# Mutating a minibinder against a Spirochaetia MPN domain-containing protein

Target, an MPN domain-containing protein from Spirochaetia: MEQSRIQSVETPGLQITFRDVISQGPREKLFRCSVTQLSDVELWMLILGRGSKSHSLQAMARTLLELLDANPEPGQKQLLELEGIHTVRAGMIQAIMEVGRRRYSFGSPIEGPADAFQIIRHLGDRKQEHFLCLTVNGAGHLIKLHTITIGLVNRTLIHPREVFAPALDDRAASILVAHNHPSGNLVPSQEDREITERLQNAGDLMGIPVLDHIVFHSSDFRSIL

Starting binder: NEDLKEELHESLKELYLKYIDKLDEAFKGASKKEQKKAKKKLKKQFEKKTLEIVREFNERAEQ

Modelled complex:
């Protein structure tokens, strides 16, 4: 680590260098092995980054892990009750868990279009249209969120093959499709209705029904079916 | 026999995508009446081909 220079600003009583932490901590372990070999405590130590004036990084990570084992979806109030966890760190913890939920929502039940909307709503504010396919297993749970196109001007150019190829790879029992309207206008277009009919006909042939096609923005959605 | 299951899956995927293409092409410029007729014909062919593939793989699995 020839270029590692740790700069500490305005915390003289907390002059623990990264070298001292790294020699015994998860950052040093990462130079020797992959992130998949870190313990859960070590992963949370990496995410939290530093201890506080009164609590070591390891102690904070252990206390957080105990909370998460007991309640995997803690609210901000519960997080703020942990020693060494204040508003910024509580926000960081919630943000990383939300990023994980958005990217890896495998197994989420899809009982209706509102459940699908919760999985995709973070894409509602994108400036380009994202056409999406959610693959669903025989138990009605999400397998994967696929992005089919981004920024396609004419949705009738989407071929059913492009939607069903990933669905077949996932061994999906059914699919739900969605796209955002950057304008926030949720009225389905004729193009939306045309691609929906084409997908329904392909799904009917294959025995992979299209459960819905939803149009959405950040705060609301509309079912076409 | 996991290798045989994967081969079956790939064969069925190829068949599925082939018939998706056939259906979409048959619907281009077709009336609703023509679309209904094409869908029935393709569904019958697709189901027959699917059964043929499954039977072939079942026979191989018994060897």
């Amino acid at each position: 680590m020839e270029q590692s220079r740790i700069q500490s600003v305005e915390t003289p009583g907390l002059q623990i260098t990264f070298r001292d932490v790294i020699s015994q901590g998860p950052r040093e372990k990462l130079f020797r092995c992959s992130v998949t070999q870190l313990s859960d405590v070590e992963l949370w130590m990496l995410i939290l980054g530093r201890g506080s004036k009164s609590h070591s990084l390891q102690a904070m990570a252990r206390t957080l892990l105990e909370l998460l084992d007991a309640n995997p979806e803690p609210g901000q109030k519960q997080l703020l009750e942990l020693e060494g966890i204040h508003t910024v760190r509580a926000g960081m913890i919630q943000a990383i868990m939300e990023v994980g939920r958005r990217r890896y929502s495998f197994g989420s039940p899809i009982e209706g279009p509102a459940d699908a909307f919760q999985i995709i709503r973070h894409l509602g504010d994108r400036k380009q249209e994202h056409f999406l396919c959610l693959t669903v297993n025989g138990a009605g749970h999400l397998i994967k969120l696929h992005t089919i196109t981004i920024g396609l001007v004419n949705r009738t150019l989407i071929h059913p093959r492009e939607v069903f190829a990933p669905a077949l790879d996932d061994r999906a029992a059914s699919i739900l499709v969605a796209h955002n309207h950057p304008s926030g206008n949720l009225v389905p277009s004729q193009e939306d209705r045309e691609i929906t009919e084409r997908l329904q006909n392909a799904g009917d042939l294959m025995g992979i029904p299209v459960l819905d096609h939803i149009v959405f923005h950040s705060s609301d959605f509309r079912s076409i079916l | 026999n996991e290798d045989l299951k994967e081969e079956l899956h790939e064969s069925l995927k190829e068949l599925y995508l082939k018939y998706i293409d056939k259906l979409d092409e048959a619907f281009k410029g077709a009336s609703k009446k023509e679309q209904k007729k094409a869908k029935k014909k393709l569904k019958k062919q697709f189901e027959k081909k699917t059964l043929e593939i499954v039977r072939e793989f079942n026979e191989r699995a018994e060897q």

All structures and binding effects described here are computed, not measured.

## Mutant 1

Problem: The binder's I20 packs against target P160, F164, A202 and M206, while its K39 hydrogen-bonds to target N201 and forms a salt bridge with D204. Does I20R+K39M disrupt association with the target?

Solution: Yes, predicted association is severely disrupted, and no reliable bound arrangement emerges. Arginine probably suits the nonpolar patch poorly, since burying a charge is costly, and methionine cannot replace lysine's salt bridge. The starting binder remains the working design.

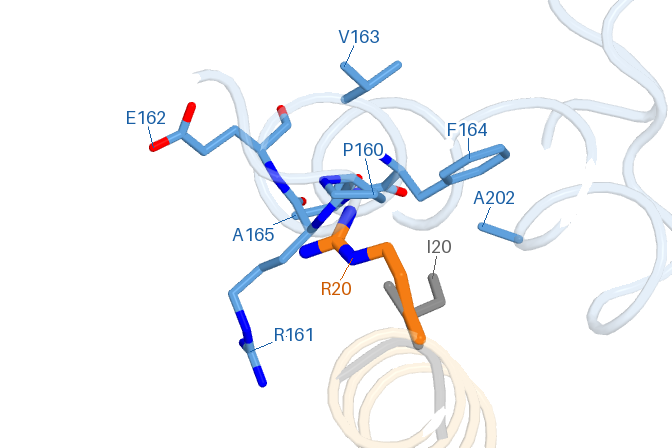
I20R laid onto the starting pose near target P160, F164 and A202, with the old side chain gray, the new one orange and target residues blue. The close-ups each come from a single predicted structure, whose polar contacts are dashed; the discussion ignores those that don't recur across predictions.

## Mutant 2

Problem: Binder Y16 rests on target L168 and M206, I20 occupies the adjoining nonpolar patch, and Q35 only grazes target E197. Gain, loss or no change from Y16F+I20K+Q35T?

Solution: A large predicted loss, again without a trustworthy pose. The positive charge at position 20, shared with the previous mutant, is the likeliest cause, though the other changes may contribute.

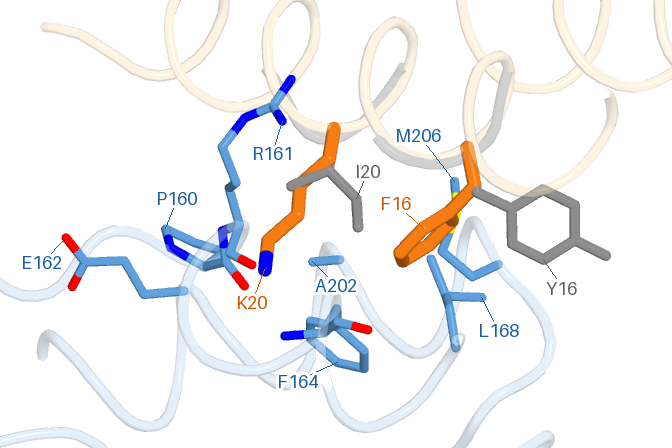
I20K and Y16F laid onto the starting pose near target P160, F164, L168 and M206.

## Mutant 3

Problem: Binder K13 lies against target L168 and pairs with D169, and binder D21 pairs with target R161. Is binding preserved, improved or reduced following K13R+D21E?

Solution: Sharply reduced, in the prediction. Both salt bridges survive, and E21 even adds packing against target R161, so the contacts do not explain the drop. Keeping the charges does not guarantee keeping the outcome.

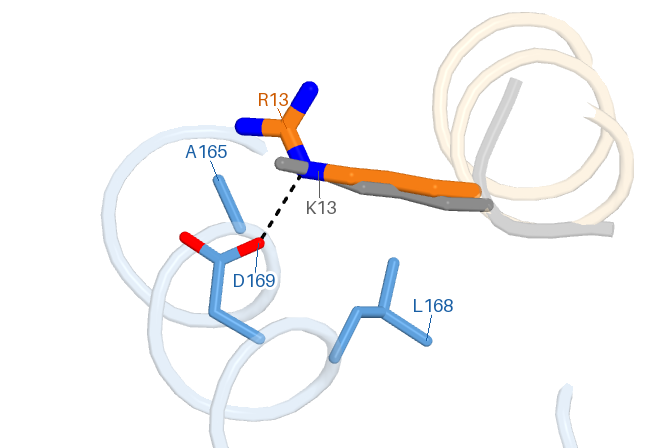
K13R beside target A165, L168 and D169.

## Mutant 4

Problem: Binder F46 sits against target L205 and M206, while V54 and R55 have no lasting contact with the target. What's the binding verdict on F46L+V54T+R55A?

Solution: Favorable: stronger predicted binding. L46 touches only target L205, binder K39 gains packing on target N201, and T54 and A55 stay out of contact. The smaller leucine may let the binder's second helix settle better, but no single change can be credited. All three enter the working design.

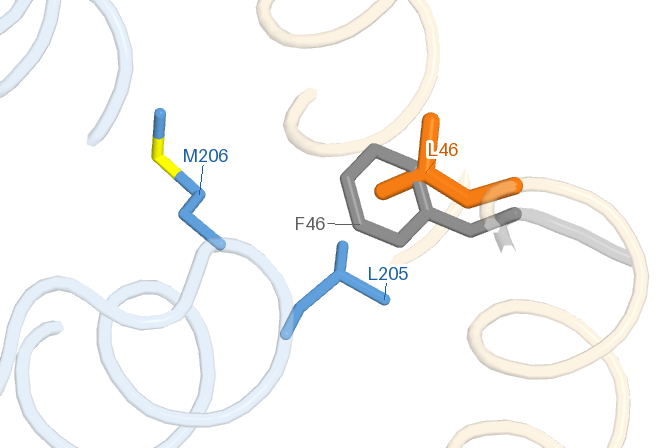
F46L beside target L205 and M206.

## Mutant 5

Problem: Binder Y19 brushes target L205, and L46 packs against that same leucine. Does Y19F+L46Y disrupt association?

Solution: Yes, modelled association is badly disrupted. Both new residues keep their predecessors' contacts, but binder L23 loses its packing on target L205. A bulky ring at position 46 may crowd this corner, which would fit the earlier gain when phenylalanine gave way to leucine. The working design stands.

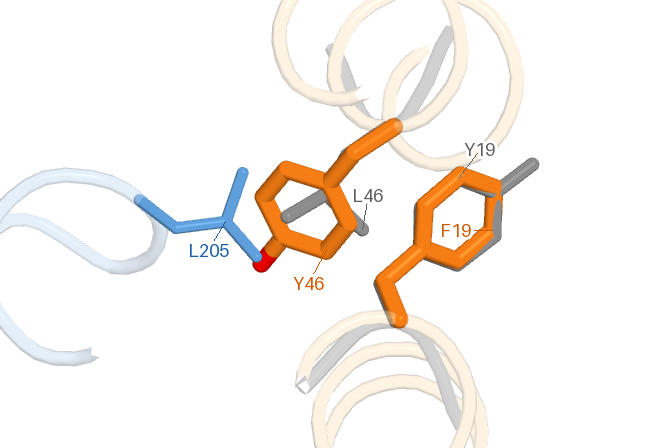
L46Y and Y19F around target L205.

## Mutant 6

Problem: In the working design, binder K13 touches target A165, L168 and D169, I20 touches P160, R161, F164, A202 and M206, and K39 engages N201 and D204. Gain, loss or no change from K13R+I20A+K39R?

Solution: A predicted loss. R13 keeps the salt bridge to target D169 but leaves A165, A20 only skims the target, and R39 makes no stable contact. Alanine is probably too small for the nonpolar patch, and arginine does not reproduce lysine's interactions at position 39.

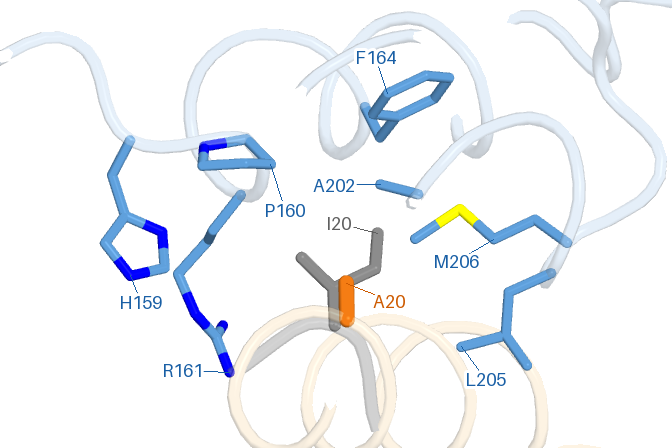
I20A among target P160, F164, A202, L205 and M206.

## Mutant 7

Problem: Binder K32 forms a salt bridge with target E197, and L42 lightly touches target L205. Is binding preserved, improved or reduced following K32H+L42G?

Solution: Reduced, according to the model. H32, shorter and mostly uncharged, loses the salt bridge. G42 remains at the fringe of target L205, but glycine tends to destabilize helices and may loosen the binder itself.

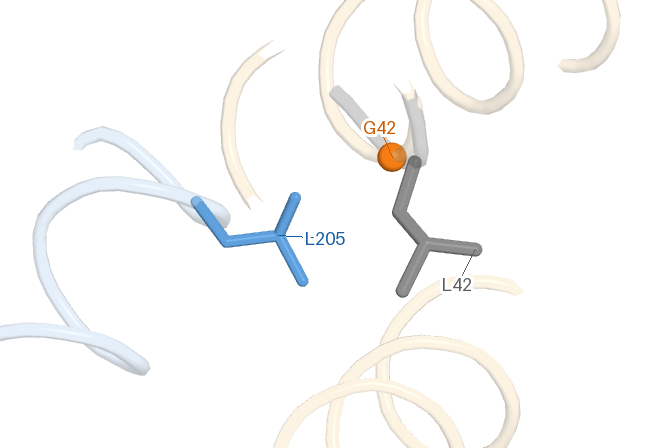
L42G near target L205.

## Mutant 8

Problem: Binder I20 covers the patch around target P160 and F164. Binder D24 hydrogen-bonds to target H159, packs against H159 and P160, and pairs with R198. What's the binding verdict on I20V+D24M?

Solution: Favorable: binding is predicted to strengthen. V20 keeps target P160, A202 and M206 but releases R161 and F164. M24 gives up the polar bonds and lies against target H159, P160 and R198. Binder K43 also trades packing on target L205 for a hydrogen bond to the backbone of D204.

Methionine may cover these rings and the arginine's hydrocarbon stem without the cost of stripping water from aspartate, while valine keeps position 20 nonpolar. Their separate effects are unknown, and both join the working design.

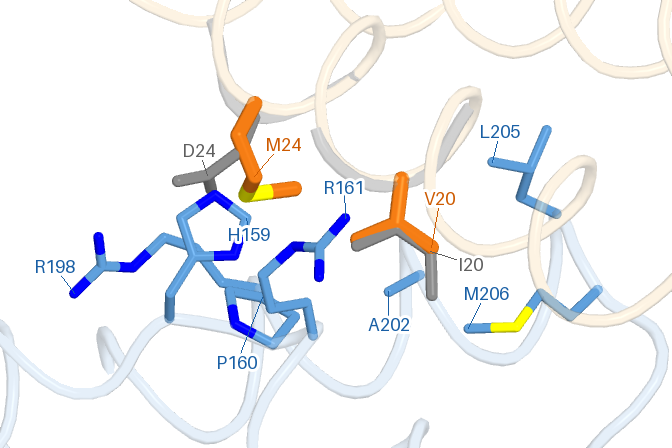
I20V and D24M beside target H159, P160, R198, A202 and M206.

## Mutant 9

Problem: Binder Y16 contacts target L168 and M206, L17 contacts R161, A165 and L168, and K39 bonds to N201 and D204. Does Y16H+L17R+K39L disrupt association?

Solution: Yes, predicted association is heavily disrupted. H16 retains its contacts, but R17 makes no steady ones, and L39 merely packs on target D204 and L205. Repulsion from target R161 may push R17 away, compounding the loss of lysine's polar bonds. The working design is kept.

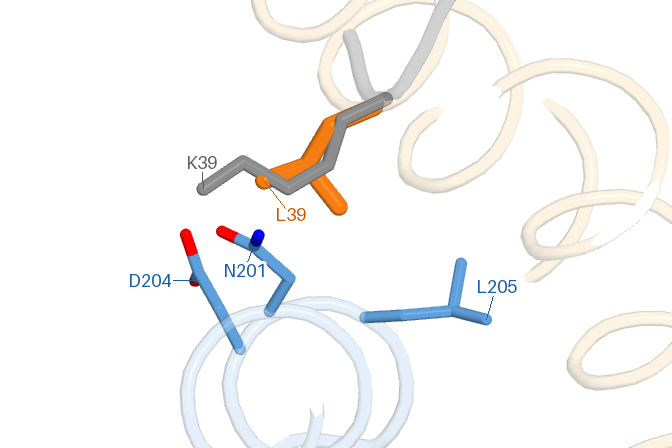
K39L beside target N201, D204 and L205.

## Mutant 10

Problem: Binder L17 nestles against target R161, A165 and L168. Binder K43 holds target D204 through a salt bridge and a backbone hydrogen bond. Gain, loss or no change from L17Y+K43R?

Solution: A large computed loss. Y17 touches the same residues, but binder K13 stops packing on target A165 and D169. R43 hydrogen-bonds to the backbone of target D204 and L205 but lacks the salt bridge. Tyrosine's bulk may displace its neighbor, and the missing charge pair may add to the cost.

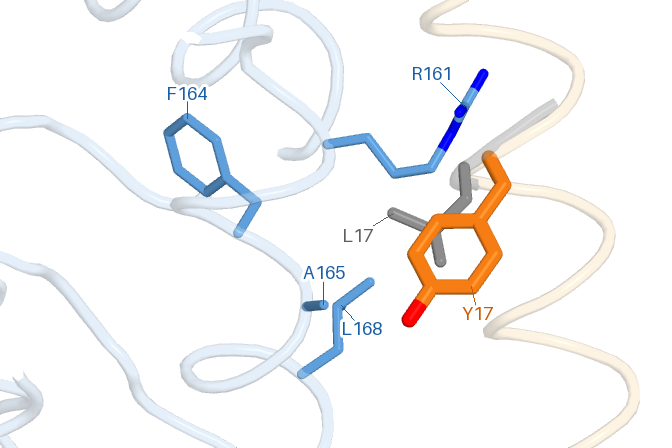
L17Y among target R161, F164, A165 and L168.

## Mutant 11

Problem: Binder E6 pairs with target R171, K32 pairs with target E197, and L42 grazes target L205. Is binding preserved, improved or reduced following E6N+K32E+L42A?

Solution: Reduced, by prediction. Neutral N6 hardly reaches target R171, and E32 loses contact with E197, whose charge it now shares. A42 stays marginal, while binder K43 loses both bonds to target D204. The broken charge pairs are a plausible cause.

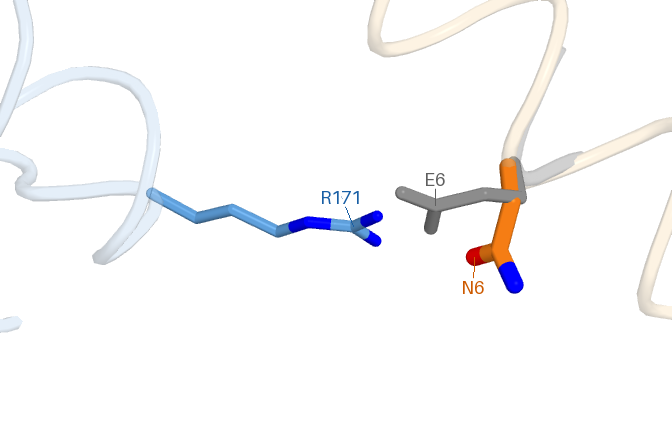
E6N near target R171.

## Mutant 12

Problem: Binder K18 skims target R161, M24 lies on H159, P160 and R198, and F27 rests on N201. What's the binding verdict on K18R+M24R+F27A?

Solution: Unfavorable: much weaker predicted binding. R18 stays peripheral. R24 hydrogen-bonds to and packs on target H159 but leaves P160 and R198, perhaps repelled by the latter's positive charge. A27 appears too short to reach target N201.

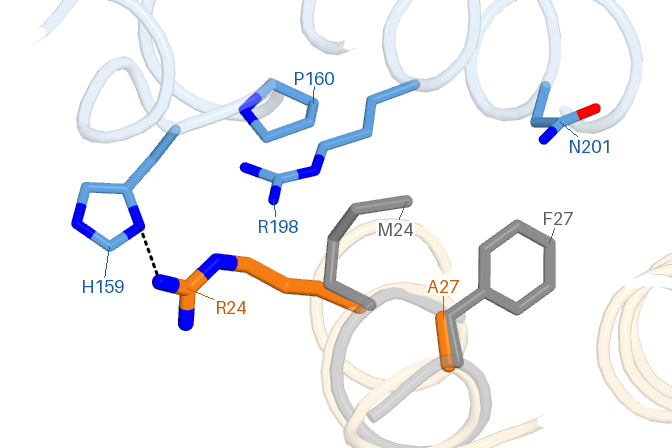
M24R and F27A near target H159, P160, R198 and N201.

## Mutant 13

Problem: Binder L17 spans target R161, A165 and L168, F27 leans on N201, and K43 bonds to D204. Does L17V+F27L+K43M disrupt association?

Solution: Yes, severely, in the model. V17 reaches only target R161, L27 keeps N201, and M43 exchanges the bonds to D204 for packing on L205. Binder M24 also loses target R198. Shortening position 17 and removing the charge at 43 probably both hurt.

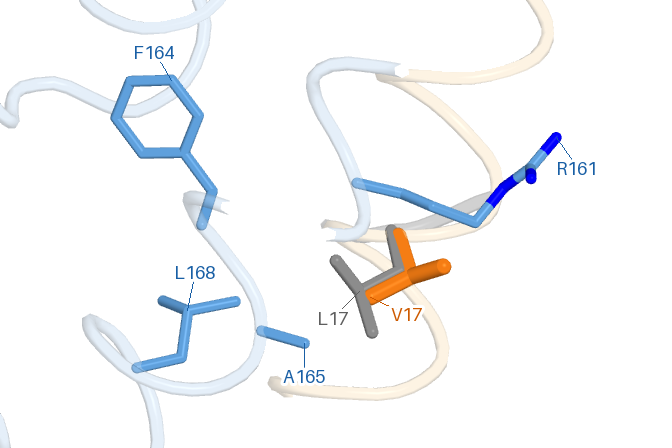
L17V among target R161, F164, A165 and L168.

## Mutant 14

Problem: Binder Y16 bridges target L168 and M206, and F27 packs against target N201. Gain, loss or no change from Y16H+F27K?

Solution: A modelled loss. H16 keeps only target M206, while K27 still touches N201. Histidine reached both partners in mutant 9, so the lost contact is not inevitable. More polar side chains may simply cover these surfaces less well than the original rings.

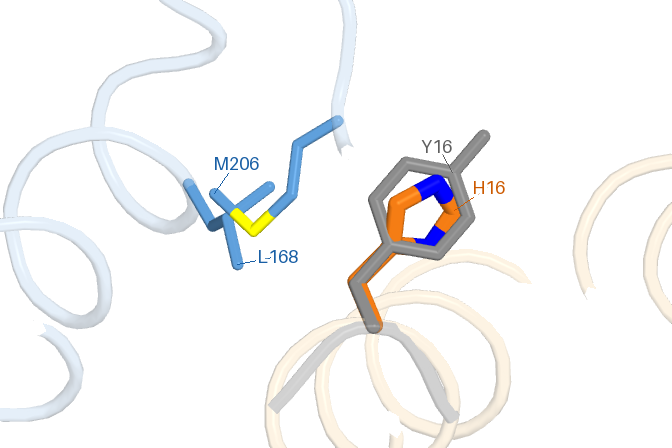
Y16H beside target L168 and M206.

## Mutant 15

Problem: Binder K13 packs on target A165, L168 and D169 and forms a salt bridge with the last. Binder L17 touches target R161, A165 and L168. Is binding preserved, improved or reduced following K13P+L17I?

Solution: Reduced, as computed. I17 keeps all of leucine's partners, but P13 retains only target L168, and binder H9 loses its hydrogen bond to that residue's backbone. Proline is the likelier cause, since it removes the charge and can distort the binder's first helix.

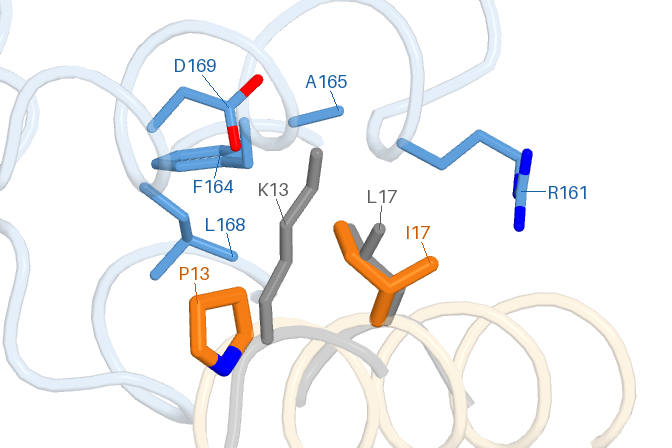
L17I and K13P beside target R161, A165, L168 and D169.

## What the target wants

The best design overall is mutant 8, which carries I20V+D24M+F46L+V54T+R55A. It has a confidently modelled interface and is predicted to bind better than the starting binder.

Final binder: NEDLKEELHESLKELYLKYVDKLMEAFKGASKKEQKKAKKKLKKQLEKKTLEITAEFNERAEQ

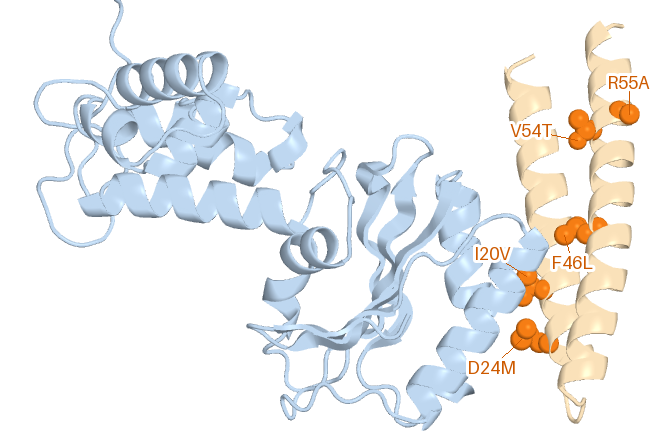
The final complex, with the target pale blue, the binder pale orange and side chains that differ from the start as orange spheres.

Because every mutant combines changes, preferences at single positions are inferences. The predictions favor a nonpolar center of well-matched size. Binder Y16 and L17 cover target L168, V20 fits against P160, A202 and M206, and L23 and L46 meet L205. Methionine suits binder position 24 beside target H159, P160 and R198, and F27 covers target N201.

Around that center, the predictions favor complementary charges: binder E6 with target R171, K13 with D169, D21 with R161, K32 with E197, and both K39 and K43 with D204. Lysine looks preferable to arginine at binder positions 13, 39 and 43.

On the binder, they argue against positive charge at 17, 20 or 24, alanine at 20 or 27, valine at 17, bulky rings at 17 or 46, and proline or glycine within the helices.